# Mutating a minibinder against an AsnC family regulator

How does a small helical protein grip a surface where long, positively charged side chains sit beside greasy patches and exposed backbone? Polar groups give up water when they are buried and need partners in return, while nonpolar ones need a close fit. That is the problem for this 85-residue minibinder, whose target is an AsnC family transcriptional regulator from Ignicoccus. All structures and binding changes here are computed, and none has been observed in an experiment.

Target sequence: MRGHKDLDELDYKILSLLMENARKGVREIARELNVSPATVHNRLKKMLSKGIIKGFVPLMDFSVLGYQVTAIIMLSVEGSKLKELEEELKNIKNVIAIYDITGDYDVLLIAKFKDVKALDFFVKDLLERKEIKKSVTHIAFNVVKEDFRVPL

Starting binder: GPSEEEIKERILELIEFVIDEVDEKDGEELRKFAEEIAPFSPFEDFVYWVYRFALEIADESPEEKAERIREKADEIMEMLREANQ

Modelled complex:
Amino acid sequence: MRGHKDLDELDYKILSLLMENARKGVREIARELNVSPATVHNRLKKMLSKGIIKGFVPLMDFSVLGYQVTAIIMLSVEGSKLKELEEELKNIKNVIAIYDITGDYDVLLIAKFKDVKALDFFVKDLLERKEIKKSVTHIAFNVVKEDFRVPL
Amino acid sequence: GPSEEEIKERILELIEFVIDEVDEKDGEELRKFAEEIAPFSPFEDFVYWVYRFALEIADESPEEKAERIREKADEIMEMLREANQ
Repeated sequence: MRGHKDLDELDYKILSLLMENARKGVREIARELNVSPATVHNRLKKMLSKGIIKGFVPLMDFSVLGYQVTAIIMLSVEGSKLKELEEELKNIKNVIAIYDITGDYDVLLIAKFKDVKALDFFVKDLLERKEIKKSVTHIAFNVVKEDFRVPL
Repeated sequence: GPSEEEIKERILELIEFVIDEVDEKDGEELRKFAEEIAPFSPFEDFVYWVYRFALEIADESPEEKAERIREKADEIMEMLREANQ
């Protein structure tokens, strides 16, 4: 099976510390876990190279940056074209999440826009694609929680 | 620009400065870290991680010494940037 299954207890402890504060350095982590800084370095390098840690970004309030609209967009897509469409949508920076879903729709997007006009343009542009059979768009009144962390 | 050997010499000078003028234990820890990662790191990555470790030491040092560590570490990174031009 593809995937990263060789994480041990130390790896999980490092990940837990980084989920609390990703700015912790190897020296600090090493002291907290009673291991050498080189050990921490090597484990971080492994987790980055294997894609277990995909990168480091700040958690931001996008509304402060002018992104006032959060949209939940569901698409019904011609089955033979679904994979190709998903690969294209992956590259759109405003789309922060894409899920294959069950039910009457095939794809769910979560996307951020500066205003409703930008959202409208995006949806209309999507619907010009022949492979998209229908769409439903919901605008979030509030973003109550967007926390991309899970318990370890 | 500066050679890898010149940059390595400056790293050794930083290590010795920390040992002699800042905190012997912290400087020896920096030396050990550098020695342990060097065989497994491309040179640019090696320099970067030594730099990061030095900044951690600086953050835990009295401000006068911290500033001197940061200055020496920054000089090393400038040498690396010049070497890549």

Each trial mutates the binder and is compared with the best design so far, which at first is the starting one.

Trial 1. What does E29Q do? Glu29, in the binder's second helix, forms a salt bridge with target Arg27 and rests against target Pro37. Prediction: computed binding is about unchanged, and the mutation is not kept. Gln29 hydrogen-bonds to Arg27 and lies against both target residues, so a neutral partner of the same length seems able to stand in for the acid.

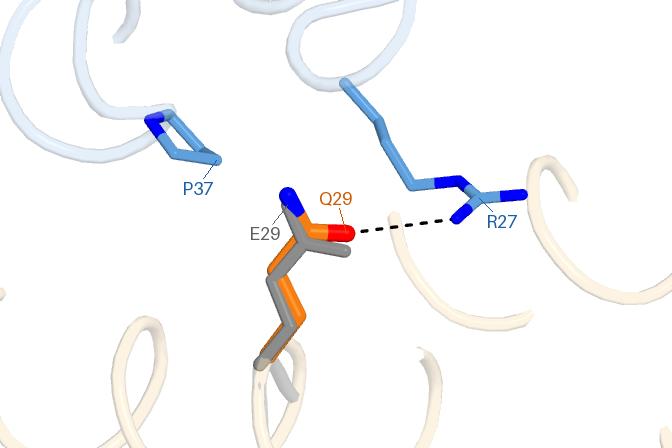
E29Q beside target Arg27 and Pro37, with the old side chain in gray, the new one in orange and target residues in blue. Each close-up shows one of several predicted models, with close polar atoms joined by dashes; some don't hold up in repeat predictions, and the text doesn't count them.

Trial 2. How do F33L, E56Q and E60D fare together? Phe33, in helix 2, covers target Val26, Pro37, Ala38 and His41. In helix 3, Glu56 hydrogen-bonds to the backbone of target Val26, Arg27 and Glu28, while Glu60 pairs with target Arg27 and Arg31. Prediction: the modelled interface deteriorates sharply. The variant has no reliable placement on the target. Losing a ring, a charge and some reach could each contribute.

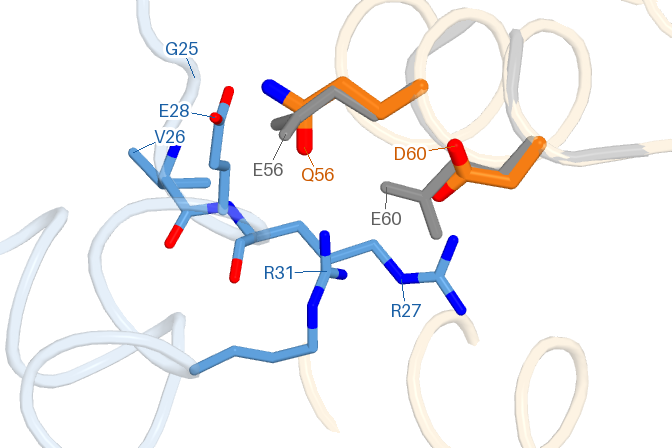
E56Q and E60D, overlaid on the earlier pose, near target residues Gly25 to Glu28 and Arg31.

Trial 3. What about E29D, F33M and I57V? Binder Glu29 and Ile57 both touch target Arg27, and Phe33 fills the patch around target Val26 and His41. Prediction: this is a far poorer predicted binder, with no trustworthy pose. The changes look conservative, but two shorten a side chain and one swaps a flat ring for a flexible chain, which together may loosen the fit.

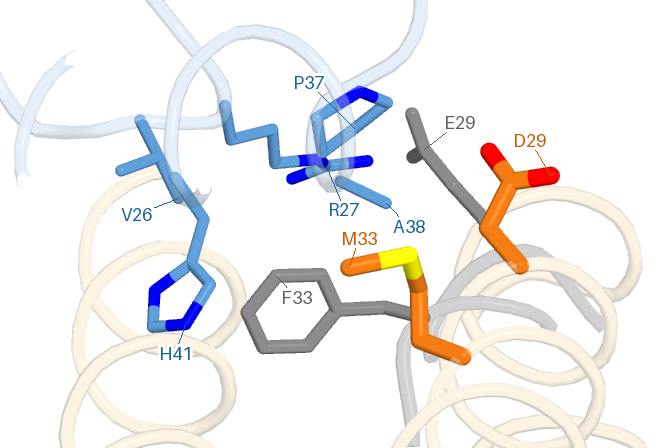
F33M and E29D, overlaid on the earlier pose, with target Val26, Arg27, Pro37, Ala38 and His41.

Trial 4. What follows from I37M and F40I? Binder Ile37 sits against target Ala38 and His41, and Phe40, in the loop after helix 2, has a backbone hydrogen bond with target Lys45. Prediction: computed binding goes down steeply, and the binding position becomes uncertain. Both replacements are still hydrophobic, so shape may be the difficulty, though the contacts do not settle it.

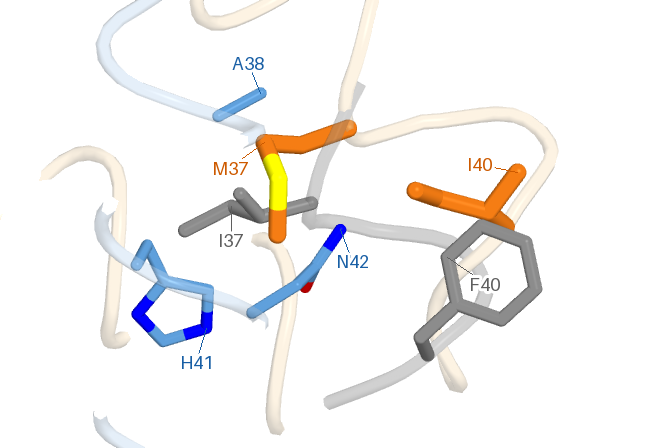
I37M and F40I beside target Ala38, His41 and Asn42.

Trial 5. Where do E36Y, P42E and E60Y lead? Binder Glu36 touches target Ala38, loop residue Pro42 grazes target Lys45, and Glu60 bridges target Arg27 and Arg31. Prediction: the variant is far inferior by the score and cannot be placed with confidence. Tyrosine cannot reproduce Glu60's salt bridges, which is one possible cause among three changes.

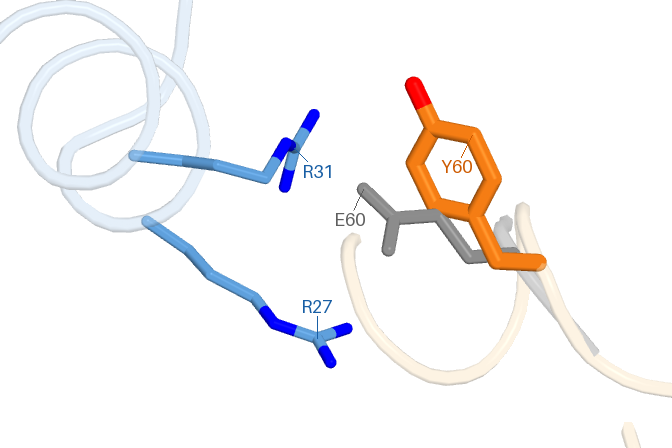
E60Y beside target Arg27 and Arg31.

Trial 6. What is the effect of E36F, E56Q and E60F? These binder glutamates meet, respectively, target Ala38, the backbone from Val26 to Glu28, and the Arg27 and Arg31 side chains. Prediction: the modelled interface deteriorates badly, leaving no dependable pose. Removing three negative charges probably makes a poor match for this basic surface.

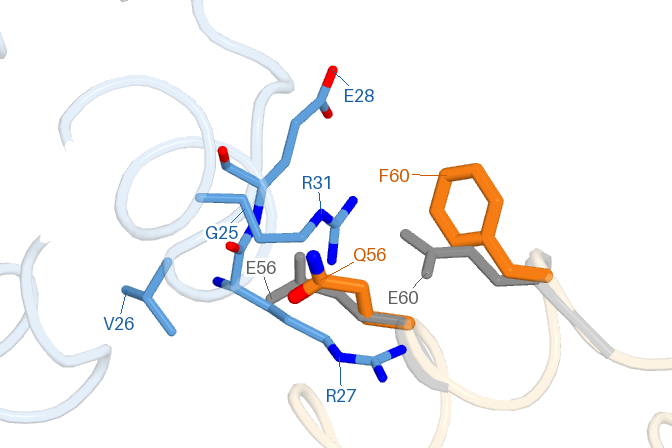
E56Q and E60F, overlaid on the earlier pose, near target residues Gly25 to Glu28 and Arg31.

Trial 7. How does the design respond to S41M and F53Y? Ser41, in the binder's loop, only brushes target His41 and Lys45. Phe53, in helix 3, leans on target Val26, Arg27 and Pro37. Prediction: this is a better predicted binder, and it becomes the best design so far. The pose shifts. Tyr53 stays with Val26 and Arg27, and Met41 just reaches target Leu48 and Phe56. Binder Glu29 and Phe33 leave Pro37, and Phe33 also leaves Ala38, but Glu36 gains a hydrogen bond to His41 and a salt bridge with Lys45. The new seating may explain the gain, which cannot be assigned to either mutation alone.

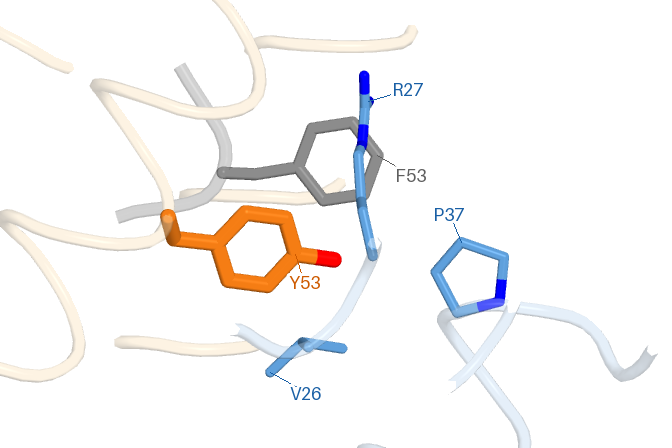
F53Y beside target Val26, Arg27 and Pro37.

Trial 8. What does P42R change? In the shifted pose, the binder's Pro42 has no consistent contact with the target. Prediction: computed binding goes up, and Arg42 is carried forward. It only skims target Phe56, but its neighbor Met41 now settles against target Leu48. Replacing a rigid proline may let the loop adjust, since the arginine's own contact explains little.

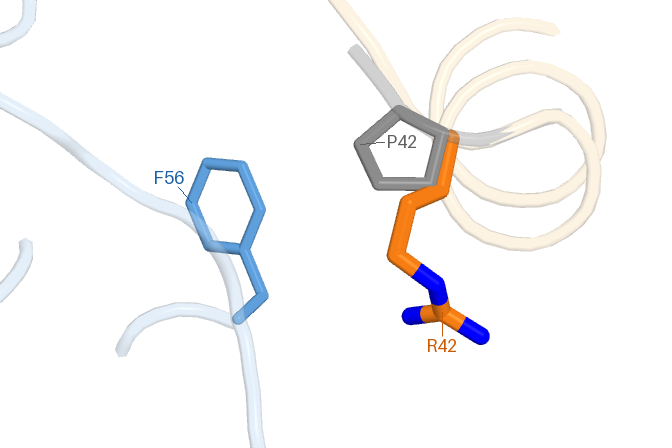
P42R near target Phe56.

Trial 9. What happens with F40Y and E56W? Binder Phe40 now lies across target Lys45, Leu48 and Ser49. Glu56 still holds the target backbone, although it sits close to the like charge of target Glu28. Prediction: the variant is a much poorer predicted binder, without a credible pose. Tryptophan removes that repulsion, but its bulky ring cannot accept hydrogen bonds as a carboxylate does. The added hydroxyl at position 40 could also matter.

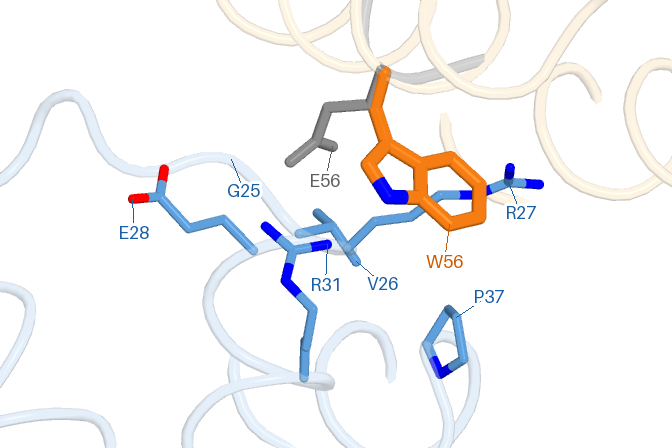
E56W, overlaid on the earlier pose, with target residues Gly25 to Glu28, Arg31 and Pro37.

Trial 10. What comes of I37M, F40I and Y48R? Binder Ile37 now contacts target Leu44, Lys45 and Leu48, Phe40 covers Lys45, Leu48 and Ser49, and Tyr48 in helix 3 grazes target Arg23. Prediction: the modelled interface improves, and all three mutations are kept. Met37 fits against target His41, Leu44 and Lys45, Ile40 touches Lys45 and Leu48, and Arg48 has no lasting partner. Elsewhere, binder Lys32 reaches His41, Glu36 presses against Lys45, and Asp45 hydrogen-bonds to the backbone of target Phe56. I37M and F40I fared badly in trial 4, so their effect apparently depends on context, whether the shifted pose, the intervening mutations or Y48R.

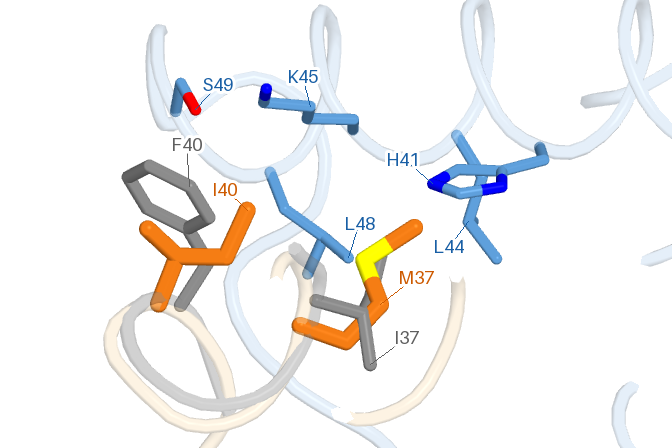
I37M and F40I with target His41, Leu44, Lys45, Leu48 and Ser49.

Trial 11. How do M37I, I40K and R42P compare? Binder Met37 and Ile40 line the target helix from His41 to Leu48, and Arg42 lightly touches target Lys54, Phe56 and Val57. Prediction: computed binding goes down a long way, and no clear pose emerges. Two mutations restore starting residues, while the third would put a positive charge near target Lys45, a plausible but untested source of repulsion.

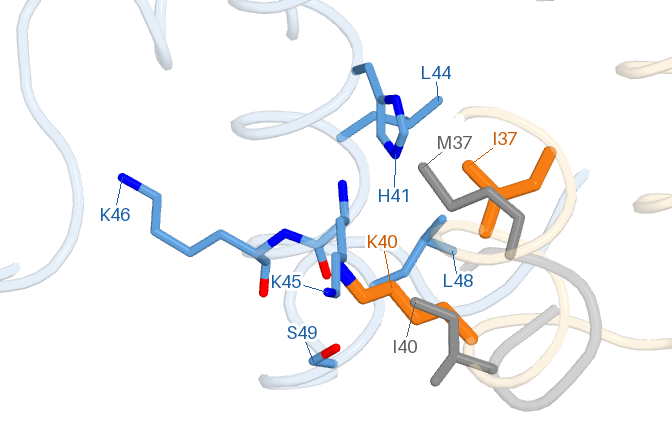
M37I and I40K, overlaid on the earlier pose, with target His41, Leu44, Lys45, Lys46, Leu48 and Ser49.

Trial 12. What do E29D, Y53L and E56R bring? All three original binder residues meet target Arg27: Glu29 by a salt bridge, Tyr53 by packing, and Glu56 partly through backbone hydrogen bonding. Prediction: by the score the variant is greatly inferior, and its placement is unreliable. Arg56 might suit target Glu28, but it would also face Arg27, just as the other two side chains lose reach.

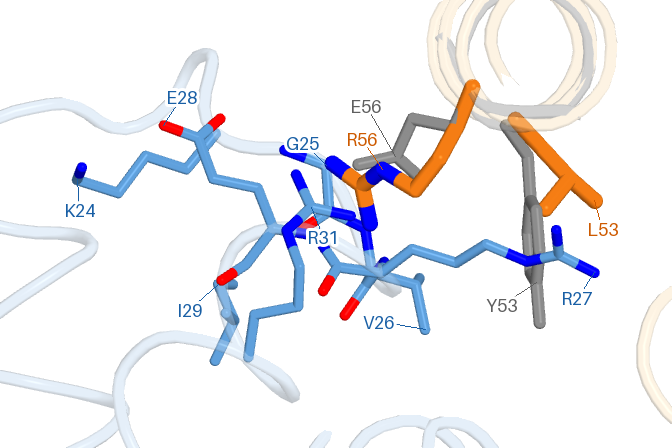
E56R and Y53L, overlaid on the earlier pose, with target residues Lys24 to Ile29 and Arg31.

Trial 13. What if the mutations are E36M, R42K and E56R? Binder Glu36 bonds to target His41 and Lys45, Arg42 skims the target loop around Phe56, and Glu56 grips the backbone from Val26 to Glu28. Prediction: the modelled interface deteriorates severely, with no convincing pose. Losing both acidic anchors seems a likelier cause than exchanging one basic residue for another.

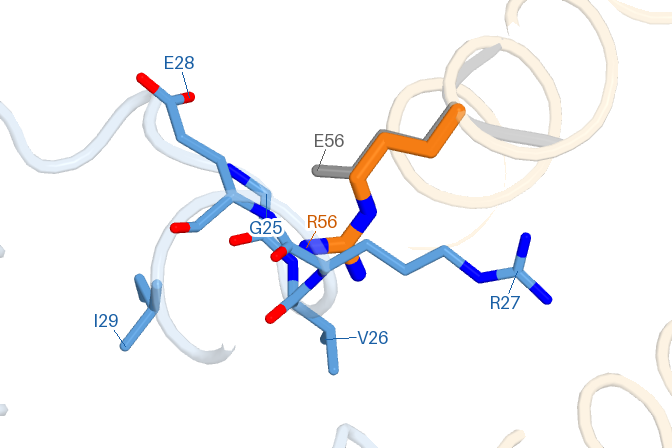
E56R, overlaid on the earlier pose, with target residues Gly25 to Ile29.

Trial 14. How does the binder take I40K, W49Y and Y53F? Ile40 touches target Lys45 and Leu48, and Tyr53 touches Val26 and Arg27. Trp49, in helix 3, nestles among target Leu18, Gly25, Val26, Leu44 and Phe56. Prediction: this is a far poorer predicted binder, and its position is left in doubt. Tyrosine may underfill the tryptophan's hydrophobic site, though Lys40 is again a suspect and the lost hydroxyl at position 53 may count too.

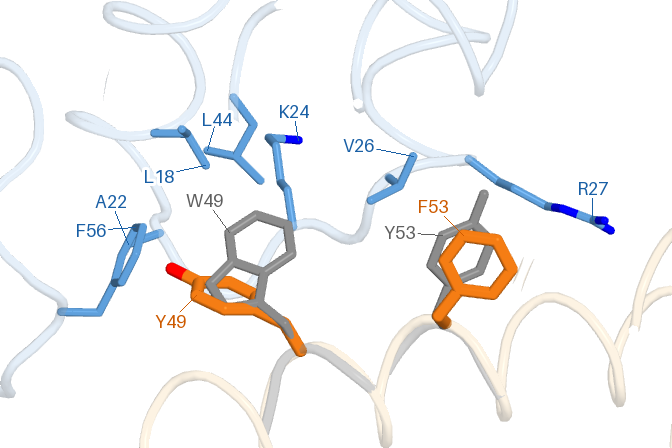
W49Y and Y53F, overlaid on the earlier pose, with target Leu18, Ala22, Lys24, Val26, Arg27, Leu44 and Phe56.

Trial 15. What does D45F do? Asp45, in the binder's third helix, rests on target Phe56 and hydrogen-bonds to its backbone. Prediction: computed binding goes down, so Asp45 stays. Phe45 makes contact with target Gly55 and Phe56 but loses the hydrogen bond. That polar link appears to be worth more here than an added ring.

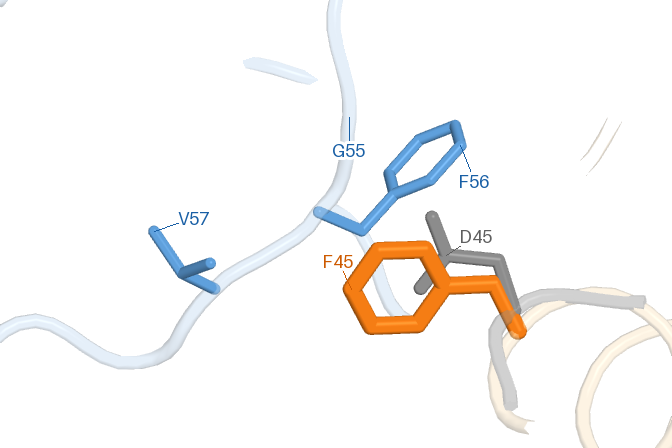
D45F beside target Gly55, Phe56 and Val57.

Trial 16. What difference does I40V make? The binder's Ile40 lies against target Lys45 and Leu48. Prediction: the two designs are roughly level by the score, and Ile40 is retained. Val40 keeps Leu48 and trades Lys45 for target Ser49, suggesting that either branched side chain can serve in this pose.

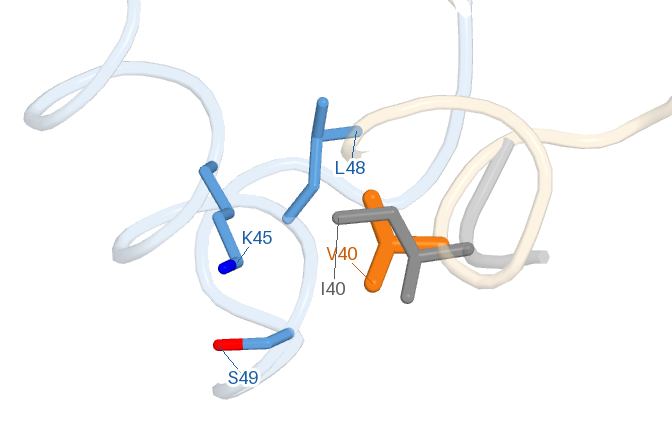
I40V beside target Lys45, Leu48 and Ser49.

Trial 17. What results from D26Q and E29R? Binder Asp26 and Glu29, both in helix 2, each form a salt bridge with target Arg27. Prediction: computed binding goes down sharply, and the variant finds no well-defined pose. Neutralizing Glu29 alone was tolerated in the starting design, but removing both acids and adding a positive charge probably leaves Arg27 in unfavorable surroundings.

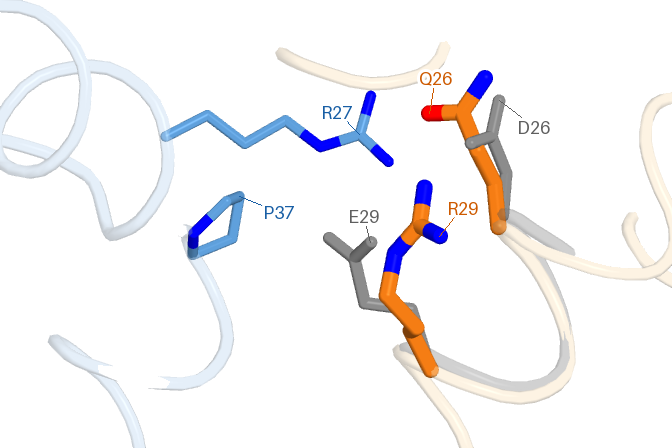
E29R and D26Q, overlaid on the earlier pose, with target Arg27 and Pro37.

The best design overall is the one from trial 10, carrying I37M, F40I, S41M, P42R, Y48R and F53Y. It is a far better predicted binder than the start, and its interface is modelled with confidence.

Final binder: GPSEEEIKERILELIEFVIDEVDEKDGEELRKFAEEMAPIMRFEDFVRWVYRYALEIADESPEEKAERIREKADEIMEMLREANQ

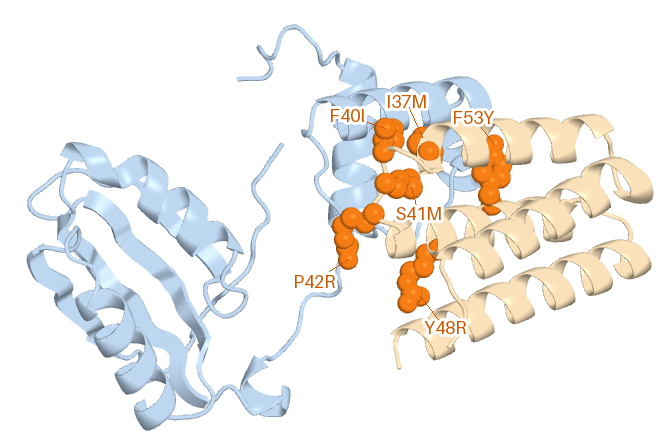
The final complex, with the target in pale blue, the binder in pale orange and the side chains that differ from the start as orange spheres.

So what does this target want? The predictions favor acidic partners for its basic residues: binder Asp26, Glu29 and Glu60 around target Arg27, with Glu60 also reaching Arg31, and Glu36 at target His41 and Lys45. Position 29 can apparently make do with glutamine. They also favor carboxylates facing exposed backbone, with binder Glu56 at target Val26 to Glu28 and Asp45 at target Phe56.

Between these anchors, the favored design has aromatic rings at binder positions 33, 49 and 53, all touching target Val26, with Trp49 extending to Leu18, Leu44 and Phe56. Binder Met37, Met41 and an isoleucine or valine at 40 cover the target helix from His41 to Leu48, and arginine does better than proline at loop position 42.

The predictions argue against phenylalanine at binder position 45. They also discourage stripping or reversing the interface acids, shrinking the rings and placing lysine at 40, although those changes were only tried in combination, so their individual costs remain uncertain.